Mutations in a minibinder against HypA

The target is the hydrogenase maturation factor HypA from a Thermoplasmata archaeon.

Target sequence: MHELSVMSQVADSIIRLAKERQAIKVEKVHIQVGDLTFLVADQLQFAWEIYTKDLGPPLEGAVLTLESIQARGSCPVCTYSGPLKVVEFPESHFSTPVLDCPECGEVVEVTEGRDLIIRDIQLQVPDVEGVTENG

Starting binder sequence: QRLKRIQLRLNYRFRKGKGNREEFQKRNRRIIASFQKEAEKALKNGDYKEAEKYRRRIEFMREEMKYKYFWEPEKPPSEVDIQERIIQ

The two are predicted to dock like this:
């Protein structure tokens, strides 16, 4: 499980983006979580709460929304483009995508679902560029 | 004060990389120490639910700190295409 390490890096990126824009506060963050990341949404939320409490402004109280993204692939042979299944192997405690094209049986290329992705950030910013944040 | 919306695609992928592991560990040790103090304070005040909250956080963080591999961004935030606009 790597939820804490990815959210640490996510938090650093959001703080950097917010500071570059002289943000007073981060209001909302929207993150897409690919099925092939195997990240657990509740654990991501738990990690987020830990880091937003520690880092304080501008992140304090920021709302995180998570969206699951289905694993997808494309077949170079038959032009299939669509979802992939994930199979667990209980004895090995291992999961893997089924890479066989459902139309022709050839190996597909994974096109979506491997990443965690920051998509949307809402910031509270000052009213006028260059004005101090004494508002 | 205004609301600004930033739309982007900043991807993080699991990789066998070092990342900034030492800073990650240092940050988490500091947070754990802080949570330990908060748990002790809560116990002195008889606030057992509050103390349990901090204990759960510490346990979670310690388990997560055992991992060797890190998530890495595919490119720095400064190189990501960003759409920005003011909203209400």
């Amino acid at each position: 499980m790597h939820e804490l390490s990815v959210m640490s890096q996510v938090a650093d990126s959001i703080i950097r983006l917010a500071k570059e824009r002289q943000a007073i506060k981060v209001e909302k963050v929207h993150i897409q979580v690919g099925d092939l990341t195997f990240l657990v949404a509740d654990q991501l939320q738990f990690a987020w709460e830990i880091y937003t409490k520690d880092l304080g402004p501008p992140l304090e109280g920021a709302v995180l929304t998570l969206e699951s993204i289905q694993a997808r692939g494309s077949c170079p042979v038959c032009t299939y483009s669509g979802p992939l299944k994930v199979v667990e192997f209980p004895e090995s405690h291992f999961s893997t995508p089924v890479l066989d094209c459902p139309e022709c049986g050839e190996v597909v290329e994974v096109t979506e679902g491997r990443d965690l992705i920051i998509r949307d950030i809402q910031l509270q910013v000052p009213d006028v560029e260059g004005v101090t944040e004494n508002g | 004060q205004r609301l600004k919306r930033i739309q982007l695609r900043l991807n993080y992928r699991f990789r066998k990389g070092k990342g900034n592991r030492e800073e990650f560990q240092k940050r988490n040790r500091r947070i754990i120490a802080s949570f330990q103090k908060e748990a002790e304070k809560a116990l002195k005040n008889g606030d057992y639910k509050e103390a349990e909250k901090y204990r759960r956080r510490i346990e979670f963080m310690r388990e997560e700190m055992k991992y060797k591999y890190f998530w890495e961004p595919e490119k720095p935030p400064s190189e990501v295409d960003i759409q920005e606009r003011i909203i209400q």

All structures and binding effects described here are computed predictions, not measurements.

The first mutant, Arg5→Glu with Arg27→Asn and Trp71→Thr, gives predicted binding about equivalent to that of the starting design. The binder loses salt bridges from Arg5 to target Asp120 and from Arg27 to target Asp12. Thr71 hydrogen-bonds to target Gln9, whereas the large tryptophan lay against His2, Val6, Thr37 and Leu39. The binder also shifts and forms new backbone bonds to target Val125 and Asp127, which may offset the losses. The starting design remains the running best.

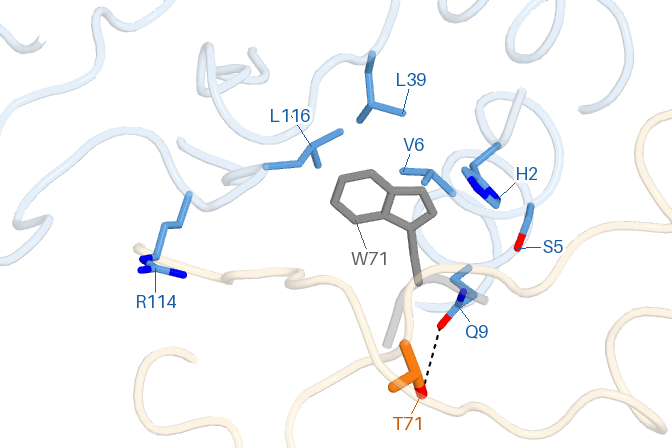
Trp71→Thr near target His2, Val6, Gln9 and Leu39, with the old side chain gray, the new one orange and target residues blue. Dashes in these pictures mark polar contacts in a single prediction; the description keeps to bonds found in a majority of the models.

Relative to the running best, Trp71→Glu alone seems to leave complex formation unaffected. This strand position gives up its aromatic packing, and the glutamate only grazes target Gln9. The binder shifts again, so the tryptophan may be dispensable because other contacts rearrange. The mutation is not kept.

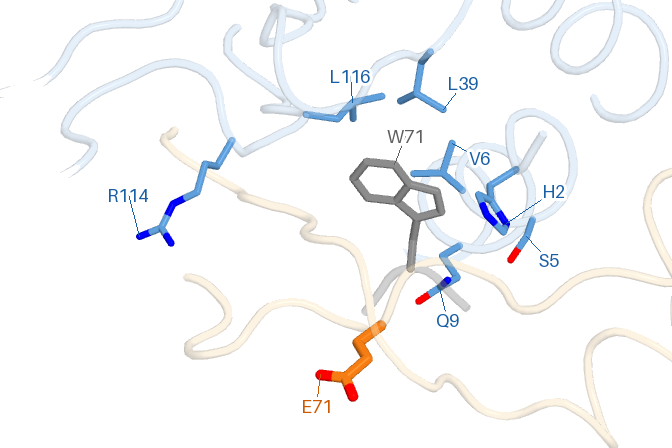
Trp71→Glu near target His2, Val6, Gln9 and Leu39.

In this model, Leu3→Lys, Leu10→Ser and Phe14→Tyr appear to leave the binder no better or worse at binding. Lys3 rests on target Ile24, and the backbone pairing of loop residue 10 moves from target Ile118 to Arg119. Strand residue 14 leaves target His2 for the site around Val6, Val10 and Ile118 that binder Tyr12 occupied. The strands seem able to pair with the target in more than one alignment. None of these mutations is retained.

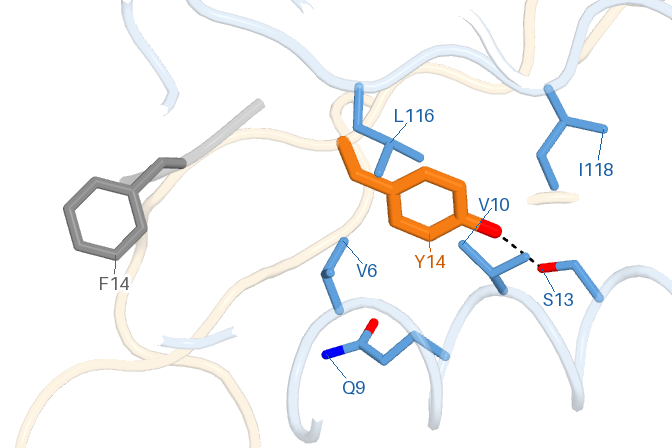
Phe14→Tyr among target Val6, Val10, Ser13 and Ile118, with the old binder laid onto the new pose.

With Ile6→Thr and Leu8→Tyr, both in the first strand, the predicted association seems to hold. The strand slides by two residues: Tyr8 takes over the backbone pairing of Ile6 with target Ile121 and its packing against Arg21 and Leu123, while Thr6 pairs with Leu123. One bulky side chain replaces another at that site, which may explain the even result. The running best is unchanged.

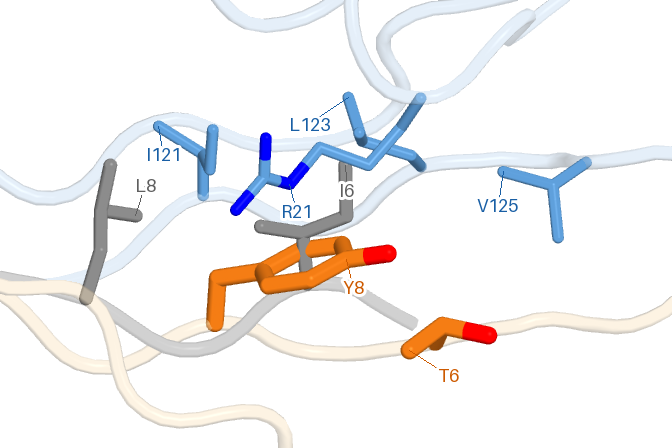
Leu8→Tyr and Ile6→Thr beside target Arg21, Ile121, Leu123 and Val125, with the old binder laid onto the new pose.

For the variant with Phe14→Tyr alone, modelled binding probably persists unchanged. The ring stays against target His2, and the added hydroxyl hydrogen-bonds to it. Such a bond may do little more than replace one with water, and the mutation is dropped.

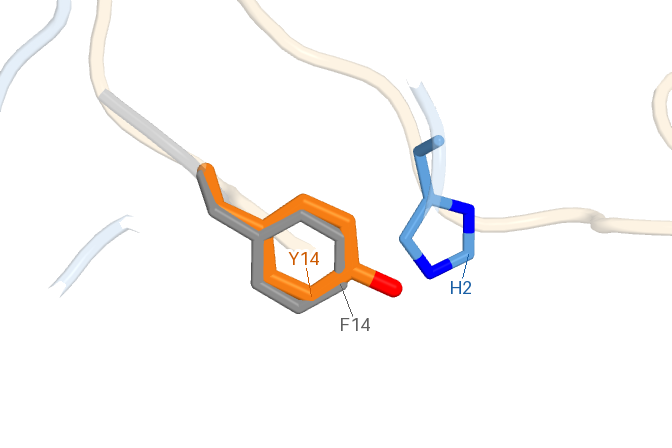
Phe14→Tyr beside target His2.

Glu64→Gln with Lys68→Pro, when compared with the running best, produces far tighter predicted binding. Glu64, in the binder's second helix, bonded to the backbone of target Glu3 and Leu4 but put its negative charge beside that of Glu3. Neutral Gln64 keeps those bonds and adds hydrogen bonds to the side chains of target Glu3 and Gln43. In the following loop, Lys68 had no lasting contact and Pro68 only brushes target His2, though binder Tyr69 now settles against that histidine. Relief of charge repulsion is a plausible cause, but proline may also stiffen the loop, and the effects are not separated. Both mutations are carried forward.

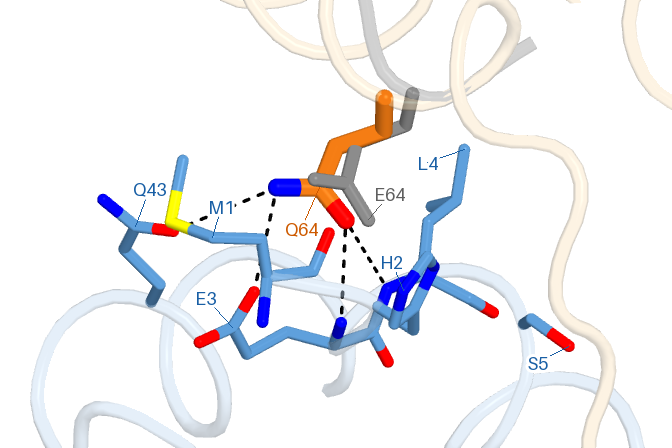
Glu64→Gln near target His2, Glu3, Leu4 and Gln43.

Relative to the running best, Leu8→Thr, Pro77→Ala and Glu84→Lys are predicted to disfavor complex formation. The running best now has the slid strand alignment, with binder Leu8 against target Arg21, Ile121 and Leu123. Thr8 trades this packing for a hydrogen bond to Arg21. Loop residue Ala77 keeps target Leu17 but loses Arg16, and Lys84 cannot form the glutamate's salt bridge to target Arg21. The charge reversal or the combined loss of packing could be responsible, and the set is discarded.

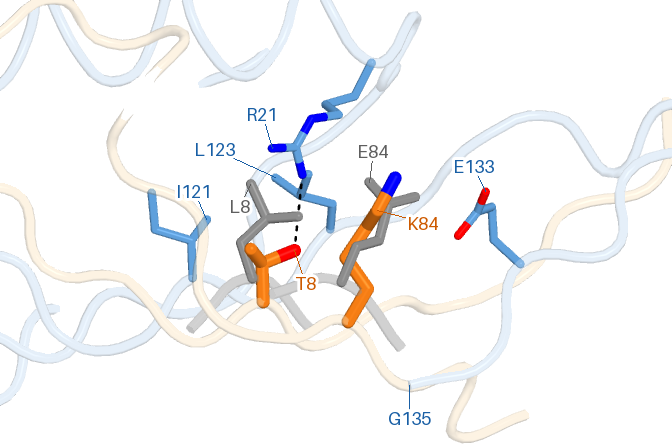
Leu8→Thr and Glu84→Lys with target Arg21, Ile121, Leu123 and Glu133.

In this model, Arg57→Met appears to leave the binder better at binding the target. The arginine, in the second helix, lay on target Phe46 and Ile50 with its charge close to target Lys53. Methionine keeps that packing and extends it to target Glu49 and Lys53. An uncharged, flexible side chain probably suits this hydrophobic patch with its charged rim. Met57 joins the running best.

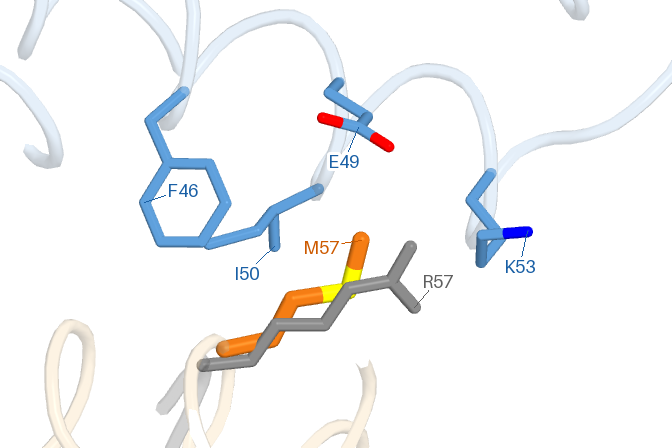
Arg57→Met against target Phe46, Glu49, Ile50 and Lys53.

With Tyr12→Phe and Arg27→His, the computed association seems to deteriorate. Phe12 contacts target Ser13 and Ile118 just as the tyrosine did. In the first helix, His27 still bonds to target Ser8 but loses the salt bridge to Asp12 and the packing on Tyr51. Nearby, binder Asn28 loses its bond to Tyr51, and binder Phe24 comes away from target Leu4 and Ser8. Since Asn27 was tolerated in the first mutant, this wider loosening may matter more than the salt bridge alone. Neither mutation is kept.

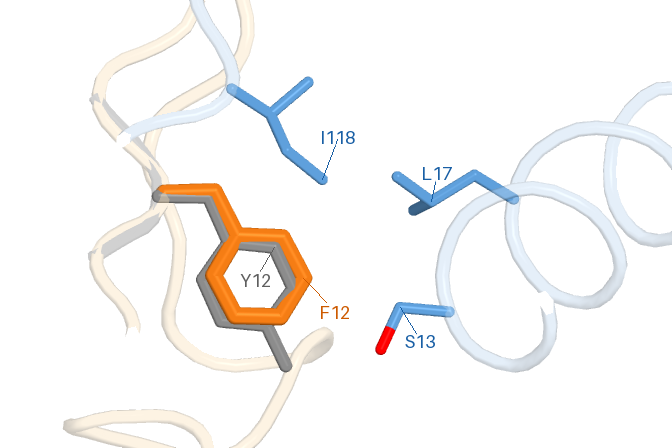
Tyr12→Phe near target Ser13, Leu17 and Ile118.

For the Trp71→His and Glu84→Val variant, predicted binding probably stays as it was. The smaller His71 ring keeps target Val6 but no longer reaches Thr37 or Leu39, and Val84, in the last strand, gives up the salt bridge to target Arg21. Neither the large ring nor that bridge appears essential. The running best stands.

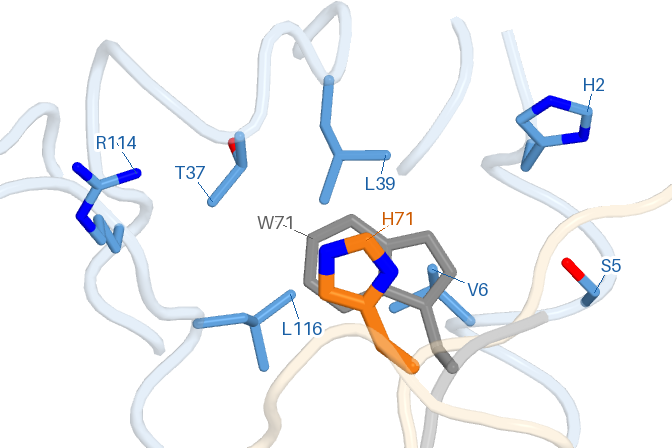
Trp71→His near target Val6, Thr37 and Leu39.

Met57→Arg, Gln64→Glu and Tyr67→Glu, when compared with the running best, produce far looser predicted binding. Arg57 loses the packing on target Glu49 and Lys53. Glu64 loses the side-chain bonds to target Glu3 and Gln43 and again sets like charges together. Glu67 replaces a loop aromatic with another acid beside target Met1 and His2. Pro68 is still present, so the result fits a preference for neutral residues at 57 and 64, although Glu67 may share the blame. The mutant is discarded.

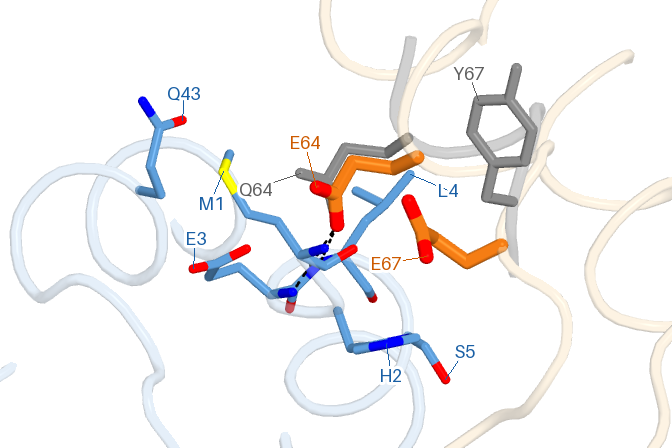
Gln64→Glu and Tyr67→Glu near target Met1, His2, Glu3 and Gln43.

Relative to the running best, Gln7→Arg and Lys53→Ala seem to leave modelled complex formation unaffected. In the first strand, Arg7 still lies against target Asp120 but loses the glutamine's hydrogen bond and forms no salt bridge. In the second helix, Ala53 removes both an attraction to target Glu49 and a repulsion from the target's own Lys53, which may cancel. Neither mutation is adopted.

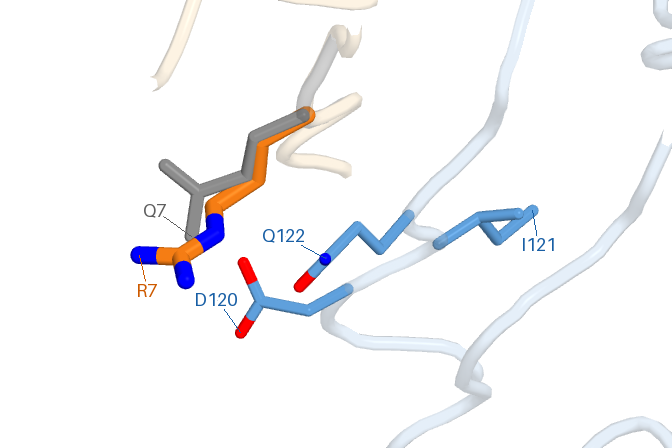
Gln7→Arg beside target Asp120, Ile121 and Gln122.

In this model, Tyr12→His, Lys41→Ala and Lys53→Glu appear to make the binder better at binding. His12 keeps the backbone pairing and packing with target Ile118 and gains a hydrogen bond to target Ser13. Residue 41, in the first helix, makes no stable target contact before or after. Binder Glu53 escapes repulsion from target Lys53, but exchanges a salt bridge to target Glu49 for a like-charge encounter. The His12 bond may help, as may new packing of binder Phe24 on target His2 and binder Pro77 on target Leu17, but the contacts do not clearly explain the gain. All three mutations are carried forward.

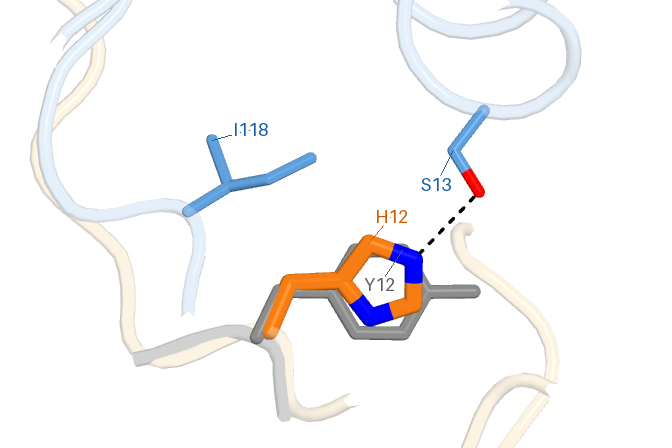
Tyr12→His beside target Ser13 and Ile118.

With Ile31→Arg, the predicted association seems to weaken. Arg31, in the first helix, still lies against target Tyr51 and Asp54 and adds a salt bridge to Asp54. However, binder Arg30 loses its own bridge to that aspartate, and binder Arg27 and Asn28 lose their contacts with Tyr51. The long, charged side chain probably competes with its neighbors for partners they already held. Ile31 stays.

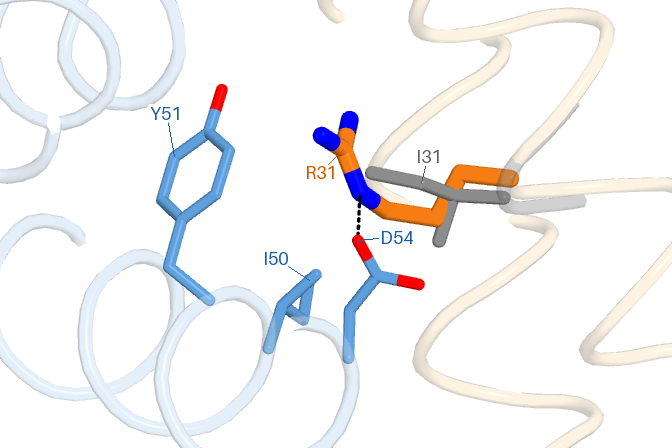
Ile31→Arg near target Ile50, Tyr51 and Asp54.

For the Tyr54→Phe and Phe70→Asn variant, computed binding probably persists unchanged. Helix residue 54 leans on target Lys53 with or without its hydroxyl. Strand residue 70 swaps ring packing on target His2 for a hydrogen bond to target Ser5, apparently an even trade. The pair is not retained.

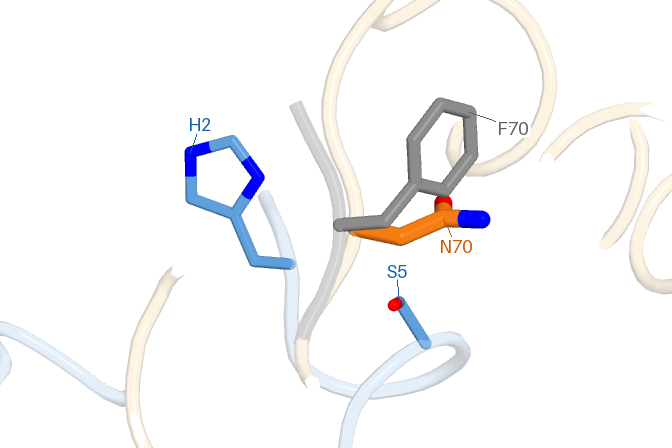
Phe70→Asn near target His2 and Ser5.

Leu8→Asn in the binder, when compared with the running best, produces roughly equivalent predicted binding. Asn8 loses the leucine's packing on target Arg21, Ile121 and Leu123 but keeps the backbone pairing with Ile121, while binder Ile6 picks up contact with Arg21. This suggests that the backbone matters more than the side chain here. Leu8 remains.

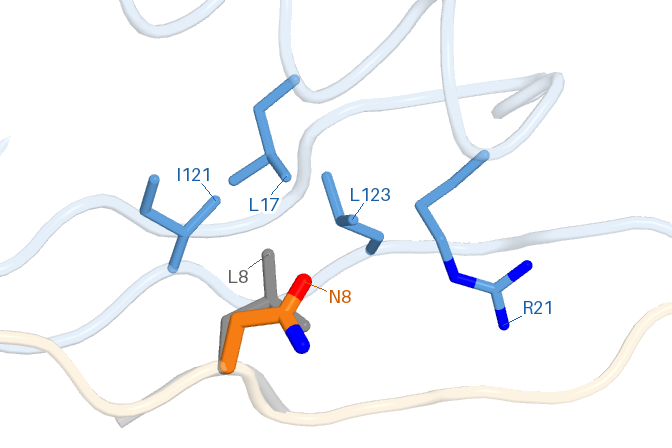
Leu8→Asn near target Leu17, Arg21, Ile121 and Leu123.

The best design overall carries Tyr12→His, Lys41→Ala, Lys53→Glu, Arg57→Met, Glu64→Gln and Lys68→Pro. It is predicted to bind far better than the starting design, and its interface is modelled with confidence.

Final binder sequence: QRLKRIQLRLNHRFRKGKGNREEFQKRNRRIIASFQKEAEAALKNGDYKEAEEYRRMIEFMREQMKYPYFWEPEKPPSEVDIQERIIQ

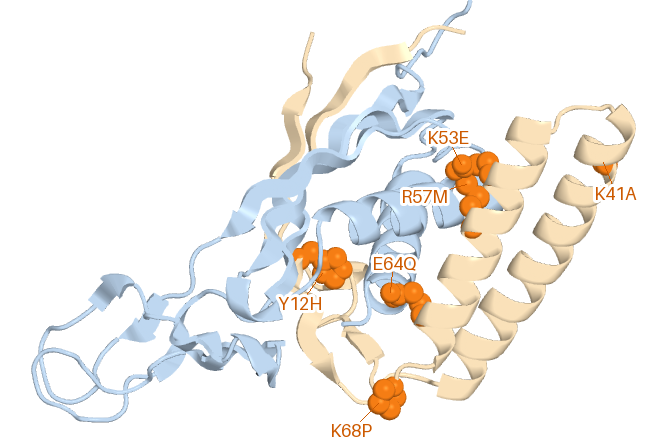
The whole final complex, with the target pale blue, the binder pale orange and side chains that differ from the start as orange spheres.

The predictions favor uncharged side chains at two positions in the binder's second helix. Position 57 does better with hydrophobic methionine than with arginine against target Phe46, Ile50 and Lys53, the only gain traced to a single mutation. Position 64 appears to want a neutral hydrogen-bonding group beside target Glu3 and Gln43, with the largest gain coming from glutamine together with Pro68. Binder Phe60 and Met61 supply hydrophobic packing between these sites, though neither is varied. In the first helix, the predictions favor nonpolar Ile31, with Arg27, Asn28 and Arg30 free to engage target Asp12, Tyr51 and Asp54.

Along target residues 116 to 127, the favored designs pair backbone to backbone and tolerate several side-chain changes, and the best places His12 within bonding reach of target Ser13. Binder positions 14, 70 and 71 also appear permissive. The predictions argue against acidic residues near target Glu3, positive charge at binder position 57 and, less certainly, at 84, and any new salt bridge that costs the existing contacts around target Tyr51.